# Side-chain swaps in a nanobody modelled against EngB

The target was the probable GTP-binding protein EngB from Tepidimonas.

Target sequence: MDHTPPSPAQAHAWLHTARFLTEAPQLRDLPVLSVPEIAFVGRSNAGKSTCINTLAQQRQLAFASKMPGRTQSIVLFAVGKQGTTDAVLADLPGYGYAAVPQAAKRRWQQVMANYLVSRPNLRAVVLLADARLGLTELDEALLDVIRPRVEQEMPFLVLLTKADKLSRQEQAKALSVARLQTRGGDAMLFSALKRIGVDEVAQRLWQWGRPAP

Starting nanobody, numbered sequentially along the chain: QVQLVESGGGLVQAGDSLRVSCAGSGFTFSRYVLGWFRQAPGKEREFVASIIGTVFKFYADSVRGRFTISRDNAESMMYLQMNSLKPEDTAVYYCAAKKFGGGPVFGEENFDYWGQGTQVTVSS

This is the structural model for those sequences.
């Protein structure tokens, strides 16, 4: 079935319906859902909460913690007009904190591994990486985890965040490098501050949030 | 048909090292979560280690720091390097494979395919 691509305004209006659904420390505590789920992952300082809030046009939908180790749960947001749930956005715990205990790092790995390997309705993954750094070793490790799903056609998108802090030439280089690093995924520049890529990402999320054919 | 075959078990002294191996056939090795479990006499089978991709490695607390899991997808092999072995490590060691999806990556009930096991005996 053919669908006309949404306008940016239509995609943003849909995302604006996003609302808190639930929060859980691990996969087994999450509700069983059949609608498409789009997971947001990335290092804690990559701007994930700001990205979600910008896309949803809501100031405090996703909570950003400035303290290491503060984000400890998977948070689900339901998206759909008039109280319906067309899709779910999943805000996964941030990673890469240098100041957290080893036990907390191991717990994060267990939570992430269980979710990414086992979540049945996972439709797509959005990885946020600071454009100045590109994909770090931890980001590449996460890609390695989801590779079997990506090989089975699950969409994977890298958002190079804080792109406003780079010149246009630096942005082009960062994008080229990221595309090589993803090995089968896609990459886009993103800046909440300057609204770089915001409309394009919103349109992508709308498309992924449709029922499978 | 899917097969997993362990090898490399044996009798060693406490403090020694030993490497056990698991050969996989009949499936695309790289598409599976792989794991090691063990069963001591009179006890239930317990989780030892698992690996997702080549980087995400998980260990039971009793073996952390002493055991290292690895895999070679090109050769369809998984390994468990066991250092500083203790008599408590005496068990039959099983390799196992899990498809993506389904249940969690750590419980034995969630693994789809199993080898026959290899005996590791650590004398004091």
């Amino acid at each position: 079935m053919d669908h006309t691509p949404p306008s940016p305004a239509q995609a943003h209006a849909w995302l604006h319906t996003a609302r808190f659904l639930t929060e859980a420390p691990q996969l087994r505590d999450l509700p069983v859902l059949s609608v498409p789920e789009i997971a947001f992952v990335g290092r804690s300082n990559a701007g994930k909460s700001t990205c979600i809030n910008t896309l949803a046009q809501q100031r405090q939908l996703a909570f950003a913690s400035k303290m290491p180790g503060r984000t400890q749960s998977i948070v689900l947001f339901a998206v759909g007009k008039q109280g319906t749930t067309d899709a779910v956005l999943a805000d996964l715990p941030g990673y890469g904190y240098a100041a957290v205990p080893q036990a907390a790092k191991r717990r994060w790995q267990q939570v992430m591994a269980n979710y990414l390997v086992s979540r049945p309705n996972l439709r797509a993954v959005v990885l946020l990486a600071d454009a100045r750094l590109g994909l770090t070793e931890l980001d590449e490790a996460l890609l390695d985890v989801i590779r079997p799903r990506v090989e089975q056609e699950m969409p994977f998108l890298v958002l190079l965040t804080k792109a406003d802090k780079l010149s246009r030439q630096e942005q082009a280089k960062a994008l080229s490098v990221a595309r090589l690093q993803t090995r089968g995924g896609d990459a886009m520049l993103f800046s909440a501050l300057k609204r770089i890529g915001v409309d394009e990402v919103a349109q992508r999320l709308w498309q992924w949030g449709r029922p499978a054919p | 048909q899917v097969q997993l075959v362990e090898s490399g078990g044996g009798l060693v002294q406490a403090g020694d090292s030993l490497r056990v191996s698991c050969a996989g056939s009949g499936f695309t090795f790289s598409r599976y979560v792989l794991g090691w479990f063990r069963q001591a006499p009179g006890k239930e089978r317990e989780f030892v280690a698992s690996i997702i991709g080549t980087v995400f490695k998980f260990y039971a607390d009793s073996v952390r720091g002493r055991f290292t899991i690895s895999r070679d997808n090109a050769e369809s092999m998984m390994y468990l390097q066991m250092n500083s072995l203790k008599p408590e490590d005496t068990a039959v060691y099983y390799c196992a494979a899990k498809k993506f999806g389904g249940g969690p990556v750590f419980g034995e009930e969630n693994f789809d395919y199993w080898g026959q096991g290899t005996q590791v005996t650590v004398s004091s």

All structures and binding effects described here were computed, not measured.

## Trial 1: K98T

The swap K98T, in the binder's CDR3, was predicted to diminish binding. It replaced a long, positively charged side chain with a short, neutral one. Neither version could be placed reliably on the target, so contacts could not explain the result. The starting design remained the incumbent.

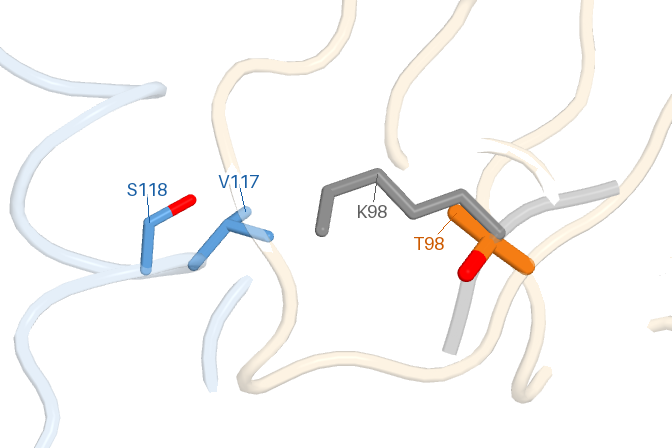
Binder swap K98T near target V117 and S118, with the old side chain in gray, the new one in orange and target residues in blue. These views use one predicted model apiece and draw its polar contacts as dashes; a bond that most other predictions lack is treated as absent in the text.

## Trial 2: I52G+F106Y

With I52G+F106Y, predicted binding was reduced. The pair removed a branched hydrophobic side chain from CDR2 and added a hydroxyl to a CDR3 ring. The binding geometry was uncertain both before and after, and neither swap could be singled out.

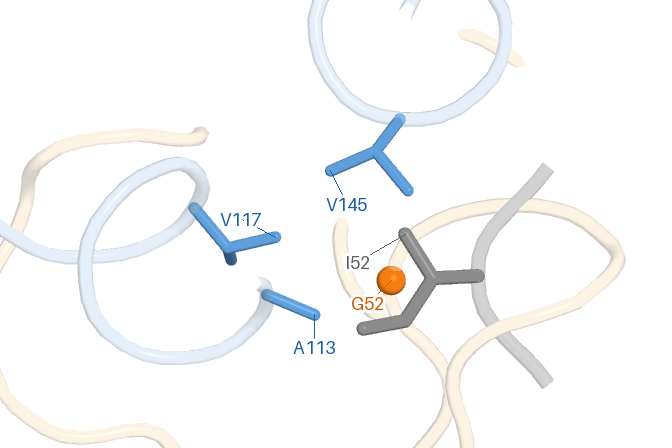
Binder swap I52G with target A113, V117 and V145.

## Trial 3: G53S

G53S in CDR2 gave a better predicted binder, which became the incumbent. The nanobody now had a well-defined position on the target, although the new serine only grazed target A141, D144 and V145. Such light contact hardly accounted for the gain. Serine allows fewer backbone conformations than glycine and may have steadied the loop.

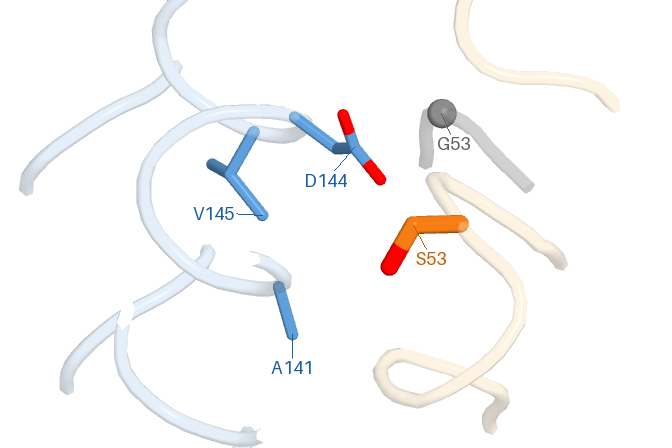
Binder swap G53S with target A141, D144 and V145.

## Trial 4: R31E+F56W

R31E+F56W left predicted binding essentially unchanged and was not carried forward. In CDR1, R31 had rested against target P148 and formed a salt bridge with target E151. Glutamate lost that bridge and merely brushed target P148 and Q152.

In CDR2, F56 had lain against target W108, Q109, A113, A141, L142 and V145. Tryptophan kept these neighbours, reached target M112 and hydrogen-bonded to the backbone of target A141. Binder I52 and S53 also gained packing against target V117 and D144, respectively. Gains in CDR2 may have offset the lost charge pair.

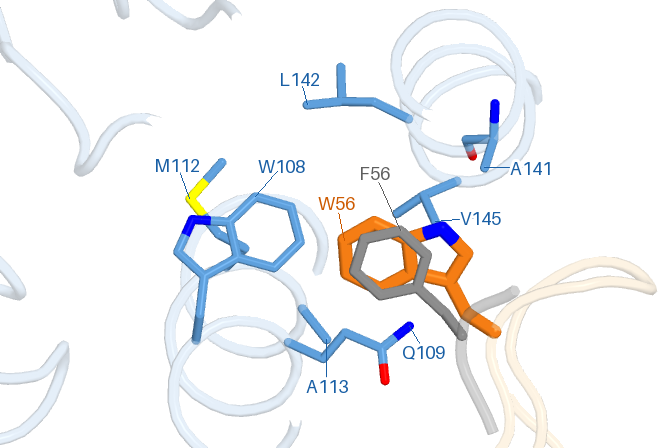
Binder swap F56W with target W108, Q109, M112, A113, A141, L142 and V145.

## Trial 5: R31K+F58Y

Predicted affinity was much lower with R31K+F58Y. In the incumbent, binder R31 paired with target E151, while F58 in CDR2 lay against target Q109, Q110 and A113. Although the swaps preserved a positive charge and an aromatic ring, the variant could not be positioned reliably. Their separate effects were unresolved.

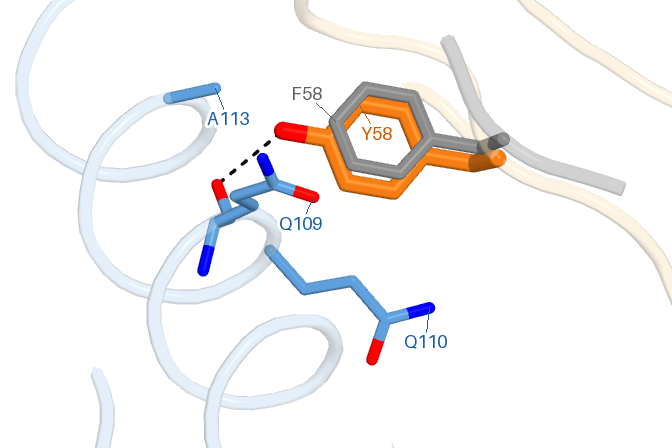
Binder swap F58Y with target Q109, Q110 and A113.

## Trial 6: S30T+F58Q

S30T+F58Q made a poorer predicted binder. S30 in CDR1 had only skimmed target P148, whereas binder F58 had packed along the target helix bearing Q109, Q110 and A113. The variant had no dependable binding geometry. Exchanging the ring for a flexible amide was a plausible cause, but a contribution from S30T could not be excluded.

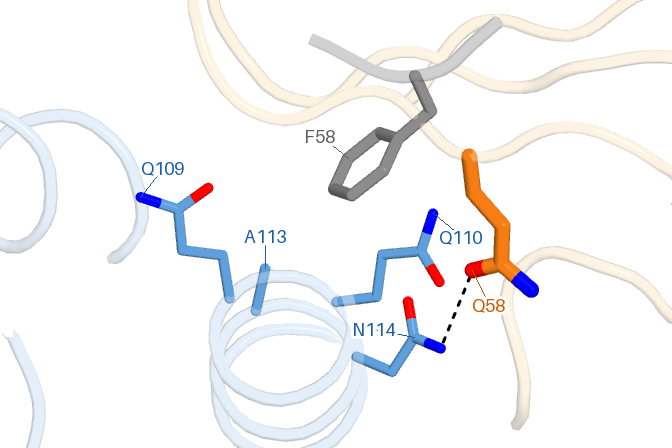
Binder swap F58Q with target Q109, Q110, A113 and N114.

## Trial 7: F56Y

F56Y was predicted to diminish binding sharply. Binder F56 had occupied a largely nonpolar patch including target A113, L142 and V145, and with tyrosine no convincing complex emerged. Size alone seemed an unlikely explanation, because tryptophan had been accommodated in trial 4. The cost may instead have come from burying a hydroxyl without a hydrogen-bond partner.

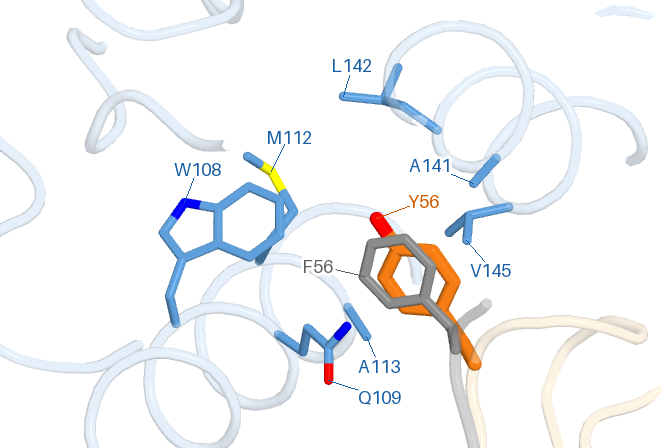
Binder swap F56Y with target W108, Q109, M112, A113, A141, L142 and V145.

## Trial 8: F58Y+V105F+F106L

The modelled interface deteriorated greatly with F58Y+V105F+F106L. In CDR3, V105 had contacted target V117 and made a backbone hydrogen bond to target N114. Binder F106 and F58 had both leaned on target Q110. After the swaps, the nanobody's placement was uncertain. F58Y had now appeared in two large losses, which cast suspicion on it without isolating it.

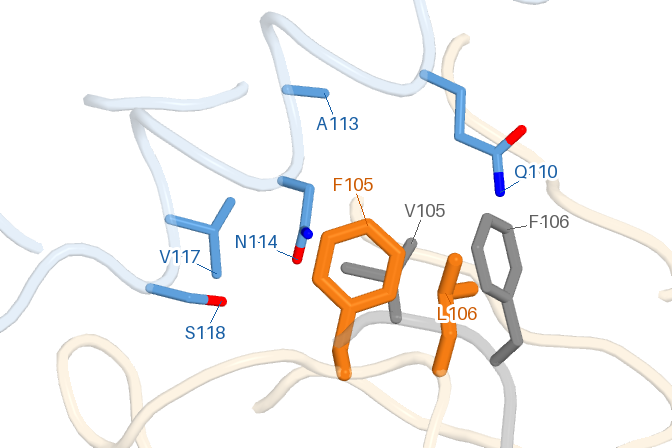
Binder swaps V105F+F106L with target Q110, A113, N114, V117 and S118.

## Trial 9: F100Y+P104D

The CDR3 pair F100Y+P104D was predicted to boost binding strongly, and both swaps joined G53S in the incumbent. Binder F100 had contacted target V117 and P148. Tyrosine retained both, extended to target V145 and R149, and hydrogen-bonded to the V145 backbone. Binder D104, like the proline before it, only grazed target N114 and S118, and it also brushed target R28.

Elsewhere, binder I52 gained packing against target V117, while binder F56 lost target W108 and binder F58 lost target Q109 and A113. The contacts suggested that a hydroxyl with an available partner helped at position 100, but the two swaps were not tested separately.

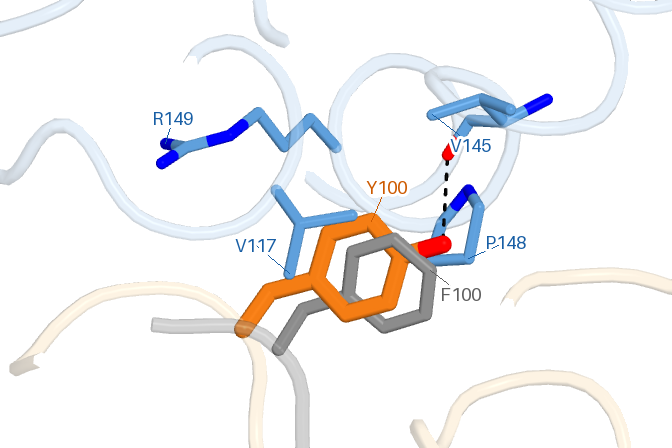
Binder swap F100Y with target V117, V145, P148 and R149.

## Trial 10: I52Y

I52Y produced a far poorer predicted binder. The CDR2 isoleucine had nestled against target A113, V117 and V145, and tyrosine kept only A113 and V117. Binder Y100 also lost its packing against target V145, and the salt bridge from binder R31 to target E151 disappeared, although binder F58 regained target Q109. The larger ring probably fitted this hydrophobic patch badly and disturbed its neighbours.

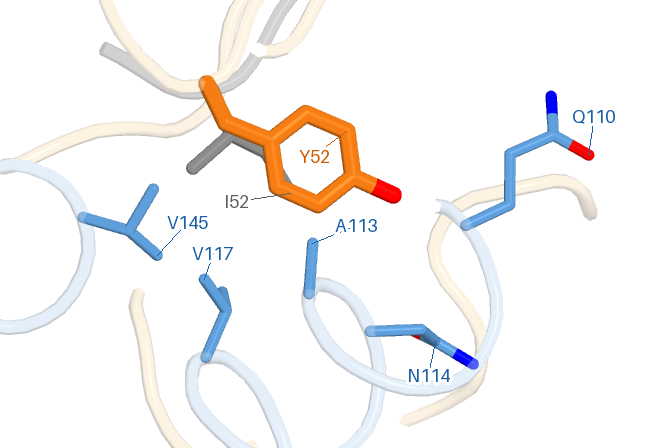
Binder swap I52Y with target Q110, A113, N114, V117 and V145.

## Trial 11: S53A

Predicted binding was reduced by S53A. In the incumbent, the CDR2 serine sat against target D144, which alanine scarcely reached. Serine had now outperformed both glycine and alanine, suggesting that its hydroxyl contributed something beyond backbone restraint.

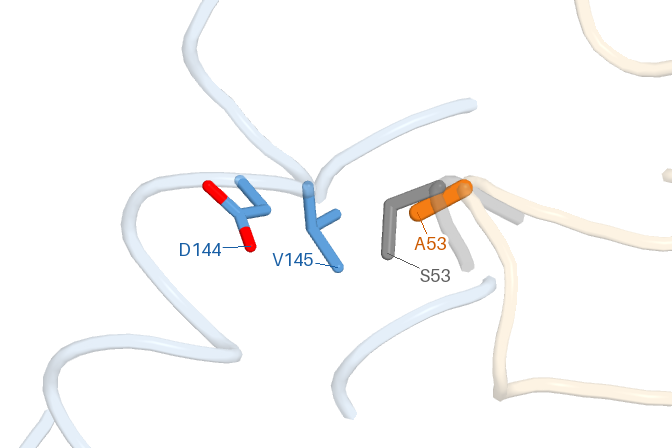
Binder swap S53A with target D144 and V145.

## Trial 12: I52G+G103L

With I52G+G103L, predicted affinity was far lower. Binder I52 had covered target A113, V117 and V145, and the backbone of G103 in CDR3 had hydrogen-bonded to target S118. The variant gave no trustworthy arrangement to compare. Removing the isoleucine may have left a hydrophobic gap, although the leucine could also have contributed.

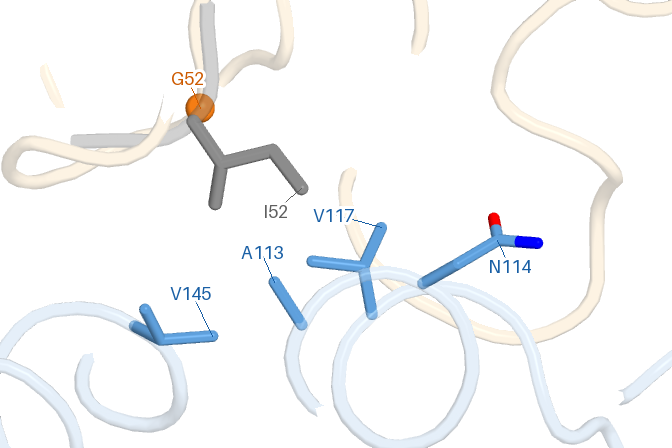
Binder swap I52G with target A113, N114, V117 and V145, shown with the variant superimposed on the incumbent's pose.

## Trial 13: F58W

The modelled interface deteriorated with F58W. The larger CDR2 ring kept phenylalanine's contact with target Q110 and added target A113, but binder Y100 no longer packed against target V145. The extra local contact may have come at the expense of fit elsewhere.

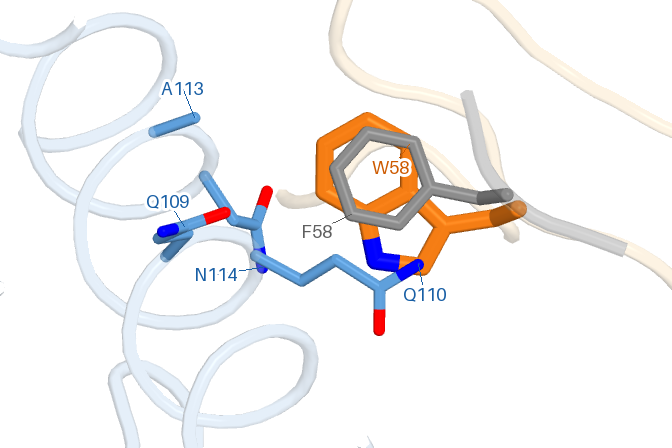
Binder swap F58W with target Q109, Q110, A113 and N114.

## Trial 14: G103H

Predicted binding was about the same with G103H, and the incumbent was retained. The hydrogen bond to target S118 survived, consistent with its use of the binder's backbone. Binder F58 gained packing against target Q109 and A113, and binder V105 against target V117, but these additions brought no clear benefit.

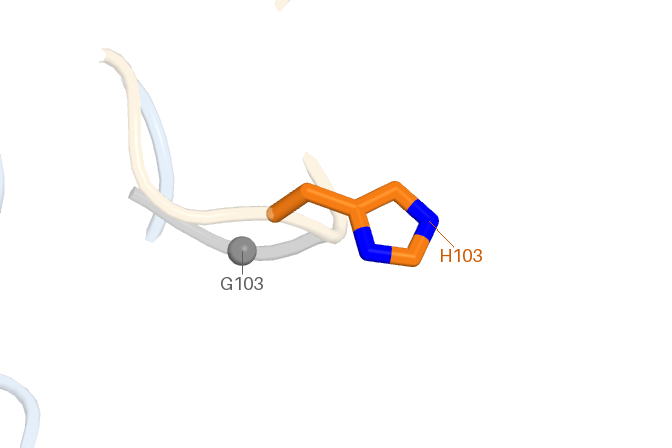
Binder swap G103H, with no target residue near enough to be drawn.

## Trial 15: R31K+V55G+G107F

R31K+V55G+G107F greatly improved predicted binding, and all three swaps were kept. Binder position 31 gave up its contact with target P148 and its salt bridge to target E151, forming a backbone hydrogen bond to target Q152 instead. In CDR2, V55 had touched target A141, whereas glycine made no lasting contact. In CDR3, G107 had lacked a steady partner, whereas phenylalanine lay against target R28.

Binder T54 newly packed against target R147 and P148 and hydrogen-bonded to the backbone of target D144. Binder V33, I52 and F56 lost packing against target V117, A113 and A141, respectively. Glycine may have let T54 settle closer, and aromatic rings often pair well with arginine, but no single swap could be credited.

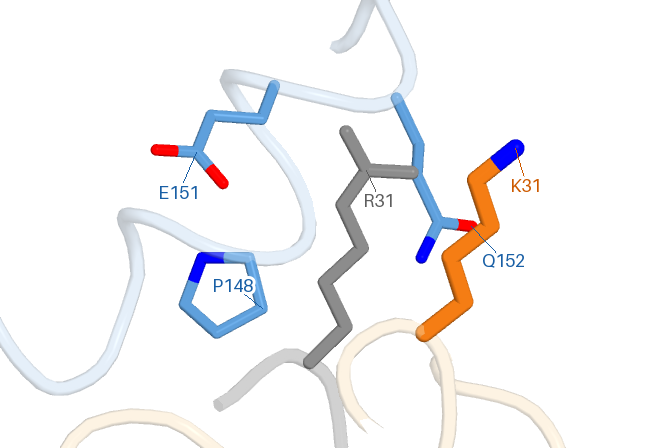
Binder swap R31K with target P148, E151 and Q152.

## The final design and what the target favors

The best design carried R31K+G53S+V55G+F100Y+P104D+G107F. It was a far better predicted binder than the start, with a confidently modelled interface.

Final sequence: QVQLVESGGGLVQAGDSLRVSCAGSGFTFSKYVLGWFRQAPGKEREFVASIISTGFKFYADSVRGRFTISRDNAESMMYLQMNSLKPEDTAVYYCAAKKYGGGDVFFEENFDYWGQGTQVTVSS

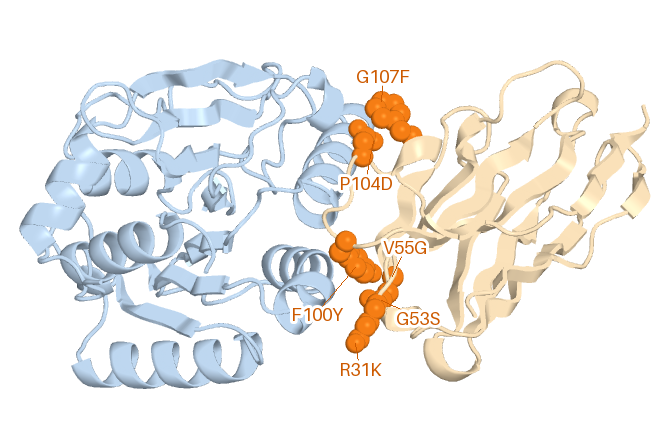
The final complex, with the target in pale blue, the binder in pale orange and side chains that differ from the start as orange spheres.

The predictions favored a hydrophobic core over target A113, V117 and V145, supplied by a branched aliphatic side chain at binder position 52 and phenylalanines at 56 and 58. Beside it, the small polar binder residues S53 and T54 suited the region around target D144. Binder Y100 spanned target V117, P148 and R149, and the ring of binder F107 met target R28.

Backbone hydrogen bonds anchored CDR3, linking binder G101, G103 and V105 to target V117, S118 and N114, respectively. Binder D104 and F106 also engaged target N114. Framework residue R64 hydrogen-bonded to target Q110, although it lay close to the like charge of target R106.

The predictions disfavored tyrosine at binder position 52 or 56, alanine at 53, tryptophan at 58 and threonine at 98. Glycine at 52 and tyrosine or glutamine at 58 were also suspect, though tested only in combination. The salt bridge to target E151 was dispensable in the final design. Overall, the models favored a close-fitting nonpolar core, with polar groups placed where the target offered them a partner.